Interviewer: One glutamate stands out on this target: it sits on a helix, and two heavy-chain arginines reach for it. The target is a DUF1652 domain-containing protein from Pseudomonadaceae, and the binder is an antibody Fv. Here are both starting sequences, each chain numbered straight through from its first residue.
Target: MNPPSCHDVAELLHRSYPLFDFTCDRQEDGRYLISLQSRYTSTPRTNVIGIHGNELRTDRQVRDLGMELICGLM
Starting design, the first parent: VH: QVQLQESGPGLVEPSGTLSLTCAVSGGSMTRRYVWTWVRQTPGTGLEWIGEIYYNGNTYYNPSLKSRVTISVDKSKNQFSLKLSSVIAADTAAYYCARAFRPNMEYGYWGQGTLVTVSS VL: DIQMTQSPSSLSASVGDRVSITCRASQNIDNFLNWYQQKPGKAPKLLINAATRLQSGVPSRVSGSGSGTDFTLTISSLQSEDFATYYCQQVIGSSLTFGQGTKVEIK

Co-folded model of the target and the binder:
Amino acid sequence: MNPPSCHDVAELLHRSYPLFDFTCDRQEDGRYLISLQSRYTSTPRTNVIGIHGNELRTDRQVRDLGMELICGLM
Amino acid sequence: QVQLQESGPGLVEPSGTLSLTCAVSGGSMTRRYVWTWVRQTPGTGLEWIGEIYYNGNTYYNPSLKSRVTISVDKSKNQFSLKLSSVIAADTAAYYCARAFRPNMEYGYWGQGTLVTVSS
Amino acid sequence: DIQMTQSPSSLSASVGDRVSITCRASQNIDNFLNWYQQKPGKAPKLLINAATRLQSGVPSRVSGSGSGTDFTLTISSLQSEDFATYYCQQVIGSSLTFGQGTKVEIK
């Protein structure tokens, strides 16, 4: 099964949580870096590195991760 | 507050297996944290050994990877380190630590335990 | 593997001095850099996360700066409790690495 594209992950997160700006990048070792910042506040950007592709296999997993990042659970 | 405490034998014979457990109290293991082992000697300084994520994914220092196993026991709120085929150079203070995944904040450390490899 | 080089290896300074410790990464690590203080017999204590973000309870005389490959930890007015060894650590690579440390001794 192909690893998820950063574009698809970021697009899904943006559609699911439009009040936040998400980016998704691949690290040199193939893991993912997802970062987020509120669109309407001056809060610092939050970076989460070391995300494995098996955390991002389904839309539900991606949305669940996004919610945890927003709520500070992650 | 969250506290980490290393435990295990302080003396290991050459070619044996170093085995340590880190008990986590005052907080639970969740996917927002990474559970880490680091060691320290005067000669090598601080050396990251490896870490384990809540989902069981592990990442190891390439220089140790063939000899290292890190595991987590969520029911006991513990994680562990095994280092096989030990040599004198593995004598060190061993620390467990917790990183908060956003920006990898290693904010909580155990007090450390000395492990000596000798015959 | 990302190597972290600190300088100086040690320094002696008086209370009230401004001291600076540098850390250089062998490749770009953006702002994925931590600074630690360690006193004898104790675990490292996180001072700075993300190159510049001061941790709770750390006095404001401590600051971090830099991004990319060159980073600096500064203590603007050295106090007696700042006598310790300081380490940088990169947290973006596949193997997390520390600098070799800088021992700060008070004259």
Which glutamate is it, and what surrounds it?

Designer: It is the target's Glu55, in salt bridges with heavy-chain Arg31 and Arg101. Nearby, heavy-chain Tyr59 lies against target Arg31, while light-chain Phe32 covers Leu33, Asn47 and Ile49. Everything here, contacts and binding outcomes alike, is inferred from modelled structures; nothing has been measured.

Interviewer: Round 1 pairs heavy-chain Arg32→Met, in CDR-H1, with heavy-chain Arg101→Ile, in CDR-H3. Could this weaken the interaction with the target?

Designer: Yes, the pair is predicted to weaken it, so the parent stays. Arg101 holds a salt bridge with target Glu55, while Arg32 only grazes Gly72. Neither new side chain settles into a reliable position. Isoleucine has no charge to offer Glu55, which probably matters, though the two substitutions aren't separated.

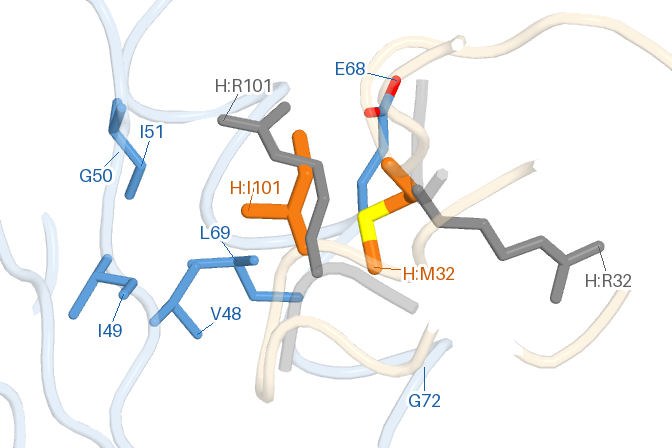
Heavy-chain Arg32→Met and Arg101→Ile, with the old side chains in gray, the new in orange, and target residues including Val48, Glu68 and Leu69 in blue. Dashes in these pictures mark polar contacts in a single prediction; a bond that most other predictions lack is treated as absent in the text.

Interviewer: Round 2 takes three heavy-chain substitutions: Asn57→Ile and Tyr59→Ile in CDR-H2, and Met104→Arg in CDR-H3. True or false: they make a weaker binder.

Designer: True, by prediction; the parent stays. Asn57 touches target His52 and hydrogen-bonds to Asn54, Tyr59 rests on Arg31, and Met104 covers Ile49. None of the replacements is placed reliably. Isoleucine's side chain cannot hydrogen-bond, a likely cost at 57, but the blame can't be divided among the three.

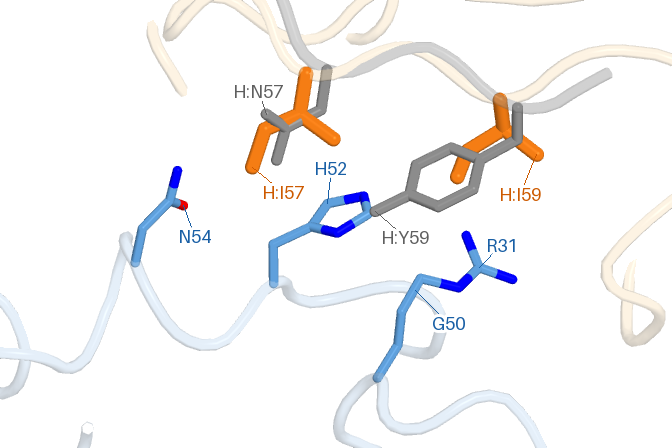
Heavy-chain Asn57→Ile and Tyr59→Ile beside target Arg31, Gly50, His52 and Asn54.

Interviewer: Round 3 changes two CDR-H2 tyrosines, heavy-chain Tyr53→Val and Tyr59→Asn. Does the variant lose affinity for the target?

Designer: Yes, a loss is predicted, and the parent stays. Tyr59 lies on target Arg31, and Tyr53 lightly meets Arg31, Ile49 and Gly50. The new side chains have no dependable position. Two aromatic rings disappear together, which may be the problem, but neither position is tested alone.

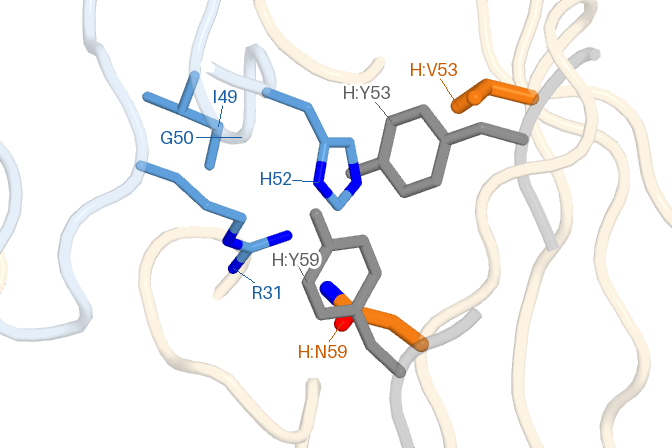
Heavy-chain Tyr53→Val and Tyr59→Asn near target Arg31, Ile49, Gly50 and His52.

Interviewer: Round 4 joins heavy-chain Pro102→Ile, in CDR-H3, with light-chain Phe32→Met, in CDR-L1. If it isn't too much trouble, could you say whether they are likely to hurt the interaction?

Designer: No, they are predicted to help, and both carry forward into a new parent. Pro102 touches target Thr46, Val48 and Met74; Ile102 turns to Leu69. Phe32 covers Leu33, Asn47 and Ile49; Met32 keeps only Asn47. So the gain isn't simply more contact at the changed sites. Light-chain Asn31 now hydrogen-bonds to Asn47 and to the backbone of Arg45, which may contribute. Which substitution deserves the credit is unknown.

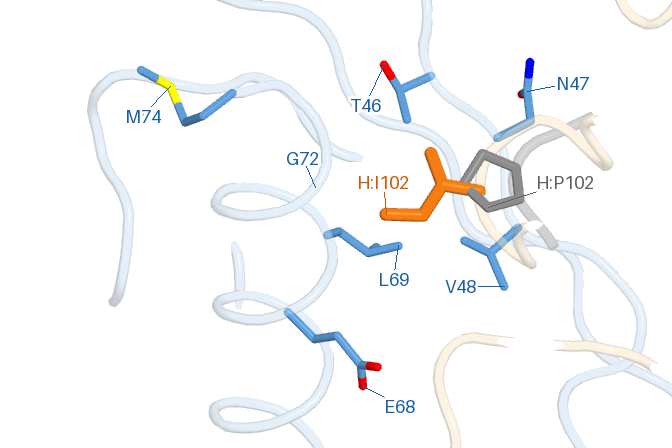
Heavy-chain Pro102→Ile among target Thr46, Val48, Leu69 and Met74.

Interviewer: Round 5 is heavy-chain Arg101→Lys alone. Does it sacrifice binding strength?

Designer: Yes, predicted strength is sacrificed, so the parent stays. Both side chains lie against target Val48, but only arginine forms the salt bridge with Glu55. Lysine is also positive, so charge alone seems insufficient; arginine's larger charged group may suit this spot better.

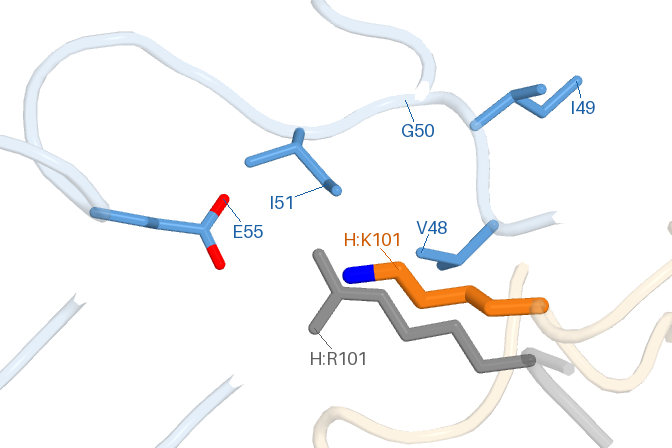
Heavy-chain Arg101→Lys near target Val48, Ile49 and Glu55.

Interviewer: Round 6 combines heavy-chain Tyr53→Asp with light-chain Asp30→Gly, in CDR-L1. Assume both were introduced. Is binding predicted to drop?

Designer: Yes, it is predicted to drop, and the parent stays. Tyr53 sits on target Gly50; Asp53 instead brings a negative charge close to Glu55. Light-chain Asp30 has a salt bridge with target Arg45, and glycine has no side chain to replace it. Heavy-chain Arg31 also loses its bridge to Glu68. Unfavorable charge is a plausible cause, shared between the two sites.

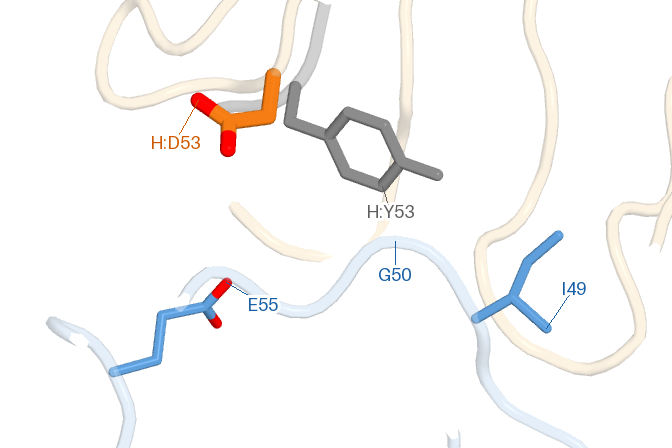
Heavy-chain Tyr53→Asp near target Ile49, Gly50 and Glu55.

Interviewer: Round 7 has heavy-chain Asn55→Ser and Tyr59→Asp, both in CDR-H2. Could they weaken the interaction?

Designer: Unlikely; predicted binding stays about level, and the parent is kept. Asn55 only brushes target Asn54 and Glu55, and Ser55 has no lasting contact. Tyr59 lies on Arg31; Asp59 does too, adding a salt bridge there and a hydrogen bond to His52. Opposite charges suit each other, but losses elsewhere, including light-chain Asn31's bond to the Arg45 backbone, may offset that.

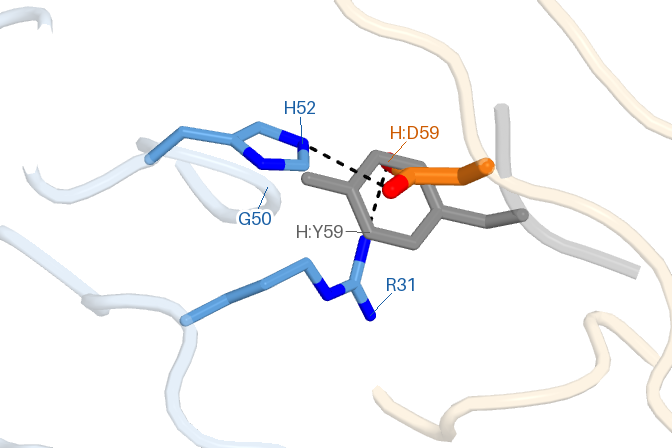
Heavy-chain Tyr59→Asp beside target Arg31, Gly50 and His52.

Interviewer: Round 8 is heavy-chain Tyr53→Met alone. True or false: it makes a weaker binder.

Designer: True, it is expected to be weaker; the parent stays. Tyrosine rests on target Gly50, whereas methionine only skims it. A new hydrogen bond from heavy-chain Asn103 to Asn47 doesn't rescue the prediction. Losing the aromatic ring probably hurts.

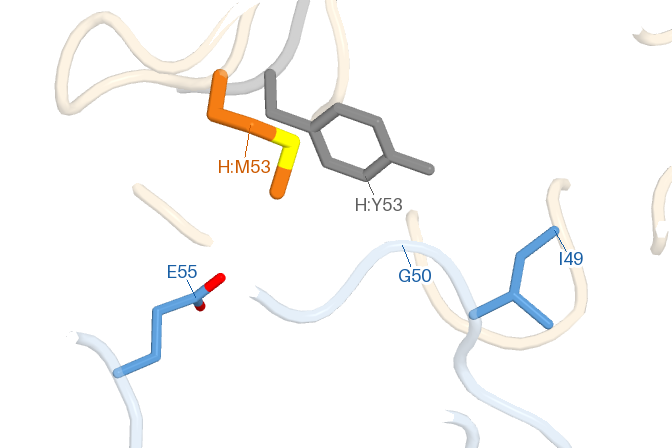
Heavy-chain Tyr53→Met near target Ile49, Gly50 and Glu55.

Interviewer: Round 9 is heavy-chain Phe100→Asn, in CDR-H3. Does this variant lose affinity?

Designer: No, it is predicted to gain affinity, and Asn100 joins the parent. Phe100 has only a glancing contact with target Gly72, and Asn100 has no steady one. Heavy-chain Tyr53 picks up a hydrogen bond to target Arg31. That may help, but the contacts don't show why a change at 100 would cause it.

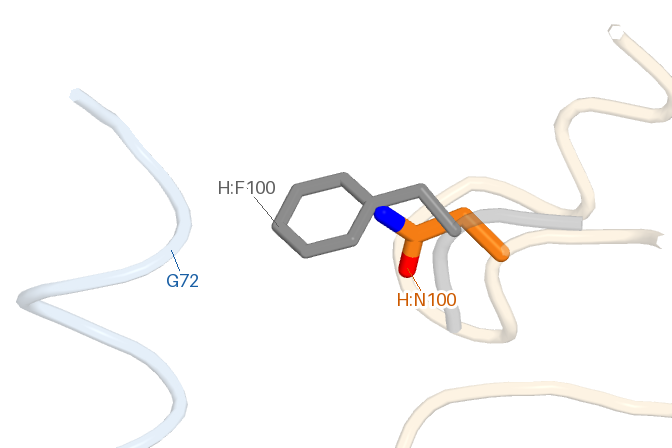
Heavy-chain Phe100→Asn near target Gly72.

Interviewer: Round 10 pairs heavy-chain Arg101→Tyr with Asn103→Ser, both in CDR-H3. If you don't mind my asking, is that likely to hurt the interaction?

Designer: Yes, badly, according to the prediction, and the parent stays. Arg101 touches target Val48 and bridges to Glu55. Asn103 touches Thr46 and meets Asn47 through both its backbone and its side chain. Neither replacement finds a trustworthy position. Tyrosine lacks arginine's positive charge, a likely part of the damage, but the shares can't be split.

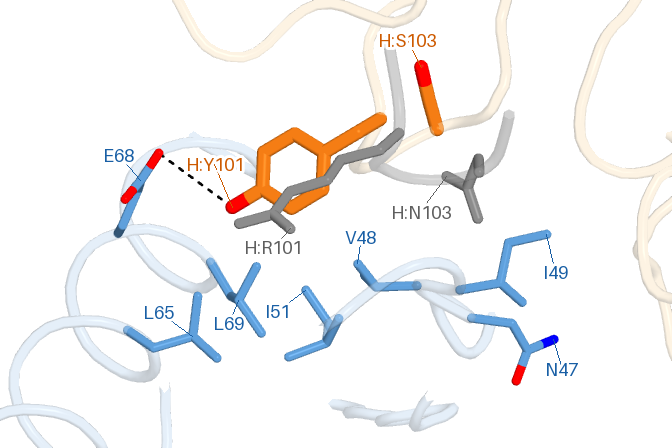
Heavy-chain Arg101→Tyr and Asn103→Ser among target Asn47, Val48, Glu68 and Leu69.

Interviewer: Round 11 sets heavy-chain Tyr53→Asp alongside light-chain Asn31→Asp. Does that sacrifice binding strength?

Designer: Yes, a large predicted sacrifice; the parent stays. Tyr53 gives up its hydrogen bond to target Arg31 and its contact with Gly50, and Asp53 again sits near Glu55. Light-chain Asn31 loses its hydrogen bonds to Asn47 and the Arg45 backbone, leaving Asp31 with a slight touch. Like charges at Glu55 may contribute, even though heavy-chain Glu51 gains a salt bridge with Arg31.

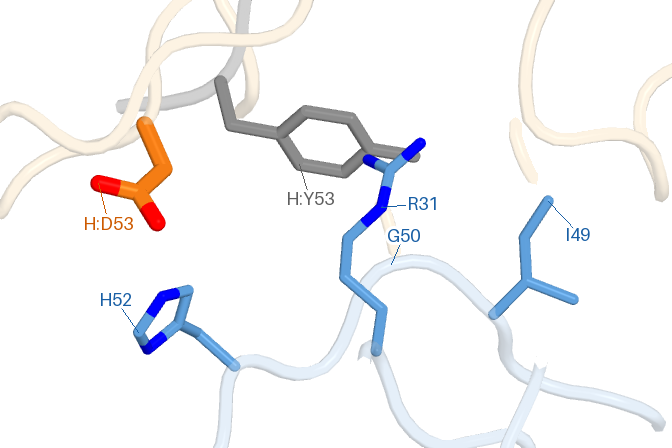
Heavy-chain Tyr53→Asp near target Arg31, Ile49, Gly50 and His52.

Interviewer: Round 12 is heavy-chain Glu105→Pro, in CDR-H3. Assume it were introduced. Is binding predicted to drop?

Designer: No, it is predicted to stay level, and the parent is kept. Neither side chain has a steady target contact, which fits the small effect.

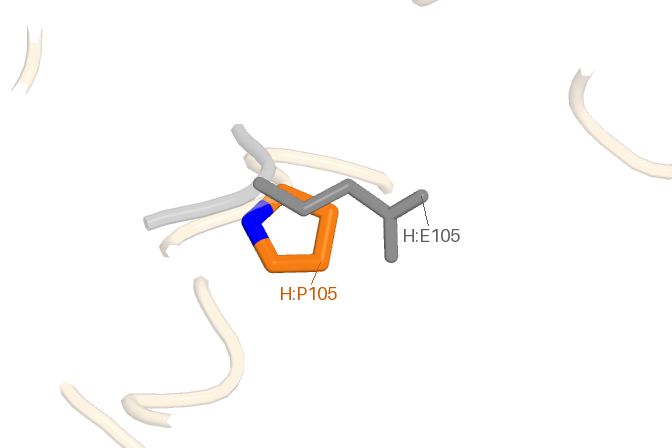
Heavy-chain Glu105→Pro, with no target residue close enough to be drawn.

Interviewer: Round 13 is light-chain Asn31→Trp. Could it weaken the interaction?

Designer: Yes, the model expects it to be much weaker, so the parent stays. Asn31 hydrogen-bonds to target Asn47 and to the Arg45 backbone. Tryptophan has no reliable placement there; it is probably too bulky for a spot that suits a small polar side chain.

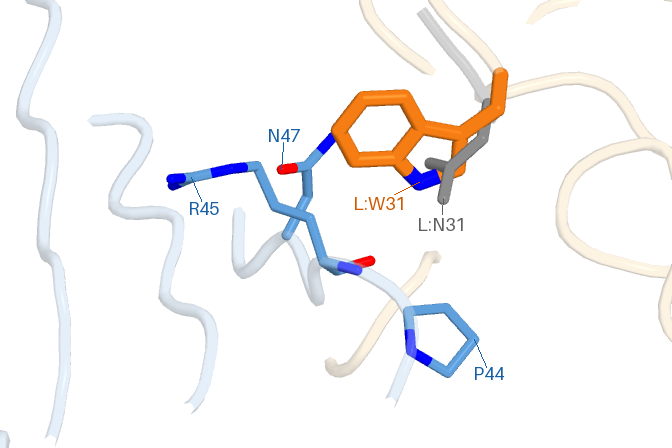
Light-chain Asn31→Trp near target Pro44, Arg45 and Asn47.

Interviewer: Round 14 changes CDR-L3 twice, light-chain Ile92→Leu and Leu96→Arg. True or false: the result is a weaker binder.

Designer: False; it is predicted to be a far stronger one, and both substitutions enter the parent. Residue 92 keeps its backbone hydrogen bond to target Gln27. Arg96, where leucine had no steady contact, comes near target Arg31, a like charge that doesn't explain a gain. Elsewhere, heavy-chain Glu51 forms a salt bridge with Arg31, and light-chain Ser94's backbone hydrogen-bonds to it. Those new partners for Arg31 may help; the credit remains shared.

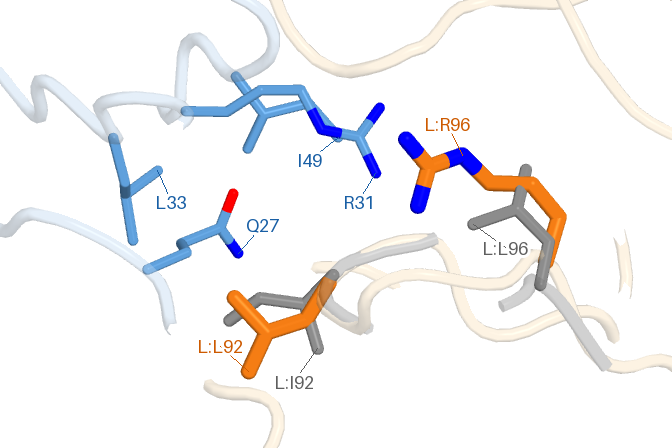
Light-chain Ile92→Leu and Leu96→Arg near target Gln27, Arg31, Leu33 and Ile49.

Interviewer: Round 15 has heavy-chain Tyr53→Phe and light-chain Ser94→Asn. Does the variant lose affinity?

Designer: Yes, a large loss is predicted, and the parent stays. Tyr53 hydrogen-bonds to target Arg31 and touches Gly50 and His52; Phe53 just meets Ile49. Ser94's backbone bond to Arg31 also goes, as does heavy-chain Glu51's salt bridge. Phenylalanine lacks tyrosine's hydroxyl, a likely factor, though Asn94 may share the blame.

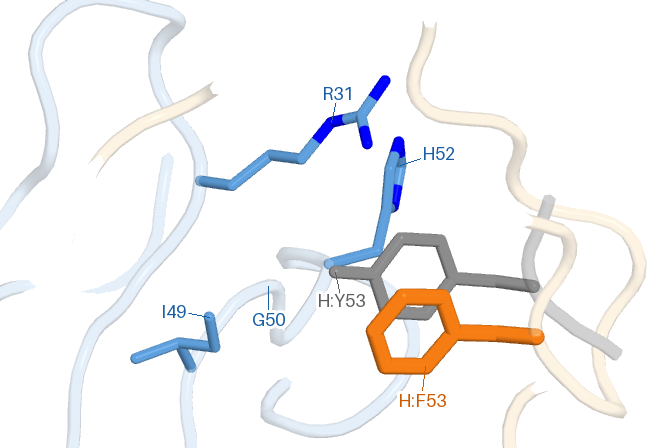
Heavy-chain Tyr53→Phe near target Arg31, Ile49, Gly50 and His52.

Interviewer: Round 16 takes three heavy-chain substitutions: Asn55→Gly and Thr58→Ala in CDR-H2, plus Glu105→Pro. Would you say they are likely to hurt the interaction?

Designer: No, they are predicted to help, and all three carry forward. Asn55 only brushes target His52 and Asn54; the other two originals, and all three replacements, lack steady contacts. Light-chain Leu92 now rests on Leu33, but the contacts don't really explain the gain. Glu105→Pro alone was level in an earlier parent, so the benefit may lie with the others or with the combination.

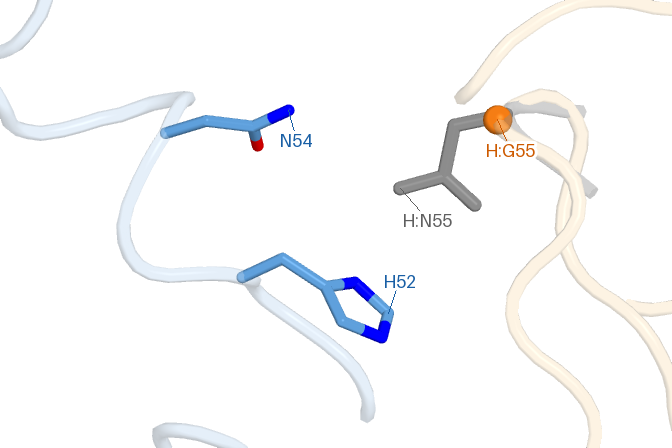
Heavy-chain Asn55→Gly near target His52 and Asn54.

Interviewer: Round 17 is heavy-chain Tyr53→Trp alone. Does it sacrifice binding strength?

Designer: Yes, predicted strength is sacrificed, and the parent stays. Trp53 covers target Ile49 and Gly50 but loses tyrosine's hydrogen bond to Arg31 and its contact with His52. Heavy-chain Glu51's salt bridge with Arg31 goes too. An aromatic ring alone seems insufficient; tyrosine's size and hydroxyl probably both matter.

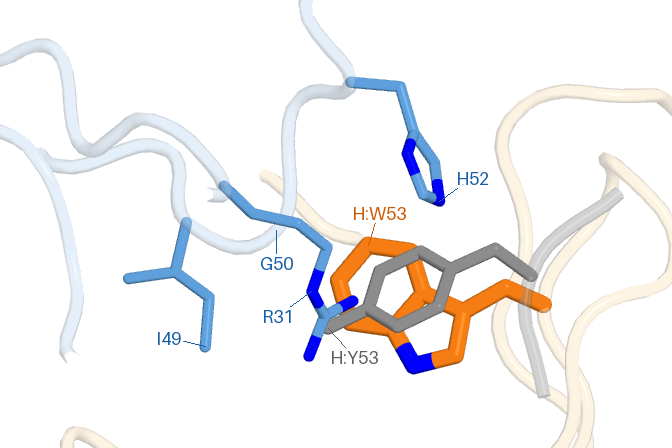
Heavy-chain Tyr53→Trp near target Arg31, Ile49, Gly50 and His52.

Interviewer: Which design finishes as the best?

Designer: The parent from round 16, predicted to bind far more strongly than the start. Whether it truly binds is unknown.
Best design: VH: QVQLQESGPGLVEPSGTLSLTCAVSGGSMTRRYVWTWVRQTPGTGLEWIGEIYYGGNAYYNPSLKSRVTISVDKSKNQFSLKLSSVIAADTAAYYCARANRINMPYGYWGQGTLVTVSS VL: DIQMTQSPSSLSASVGDRVSITCRASQNIDNMLNWYQQKPGKAPKLLINAATRLQSGVPSRVSGSGSGTDFTLTISSLQSEDFATYYCQQVLGSSRTFGQGTKVEIK

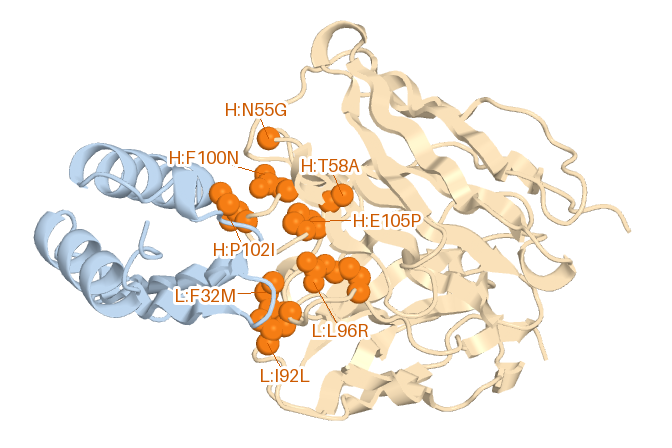
The whole complex, target in pale blue and binder in pale orange, with side chains that differ from the start as orange spheres.

Interviewer: So what does this target want from a binder?

Designer: The predictions favor arginine at heavy-chain 101, facing Glu55 and Glu68: lysine alone falls short, and isoleucine and tyrosine fail in company. They favor tyrosine at heavy-chain 53, against Arg31, Gly50 and His52. Methionine and tryptophan each do worse alone, while valine, aspartate and phenylalanine do worse alongside other changes. An acid there also sits near Glu55, so it is best avoided.

On the light chain, keep asparagine at 31 for Asn47 and the Arg45 backbone; tryptophan alone is much worse, and aspartate fails in a pair. Heavy-chain Asn103 also appears worth keeping for Asn47, though it was only changed together with Arg101.

Other lessons are looser. Heavy-chain Ile102 with light-chain Met32, and light-chain Leu92 with Arg96, are favored as pairs. Heavy-chain 59 accepts aspartate beside Arg31 in one pair, while isoleucine and asparagine appear only in weaker combinations. Heavy-chain 55, 58 and 105 have little steady contact, and small or uncharged residues are tolerated there.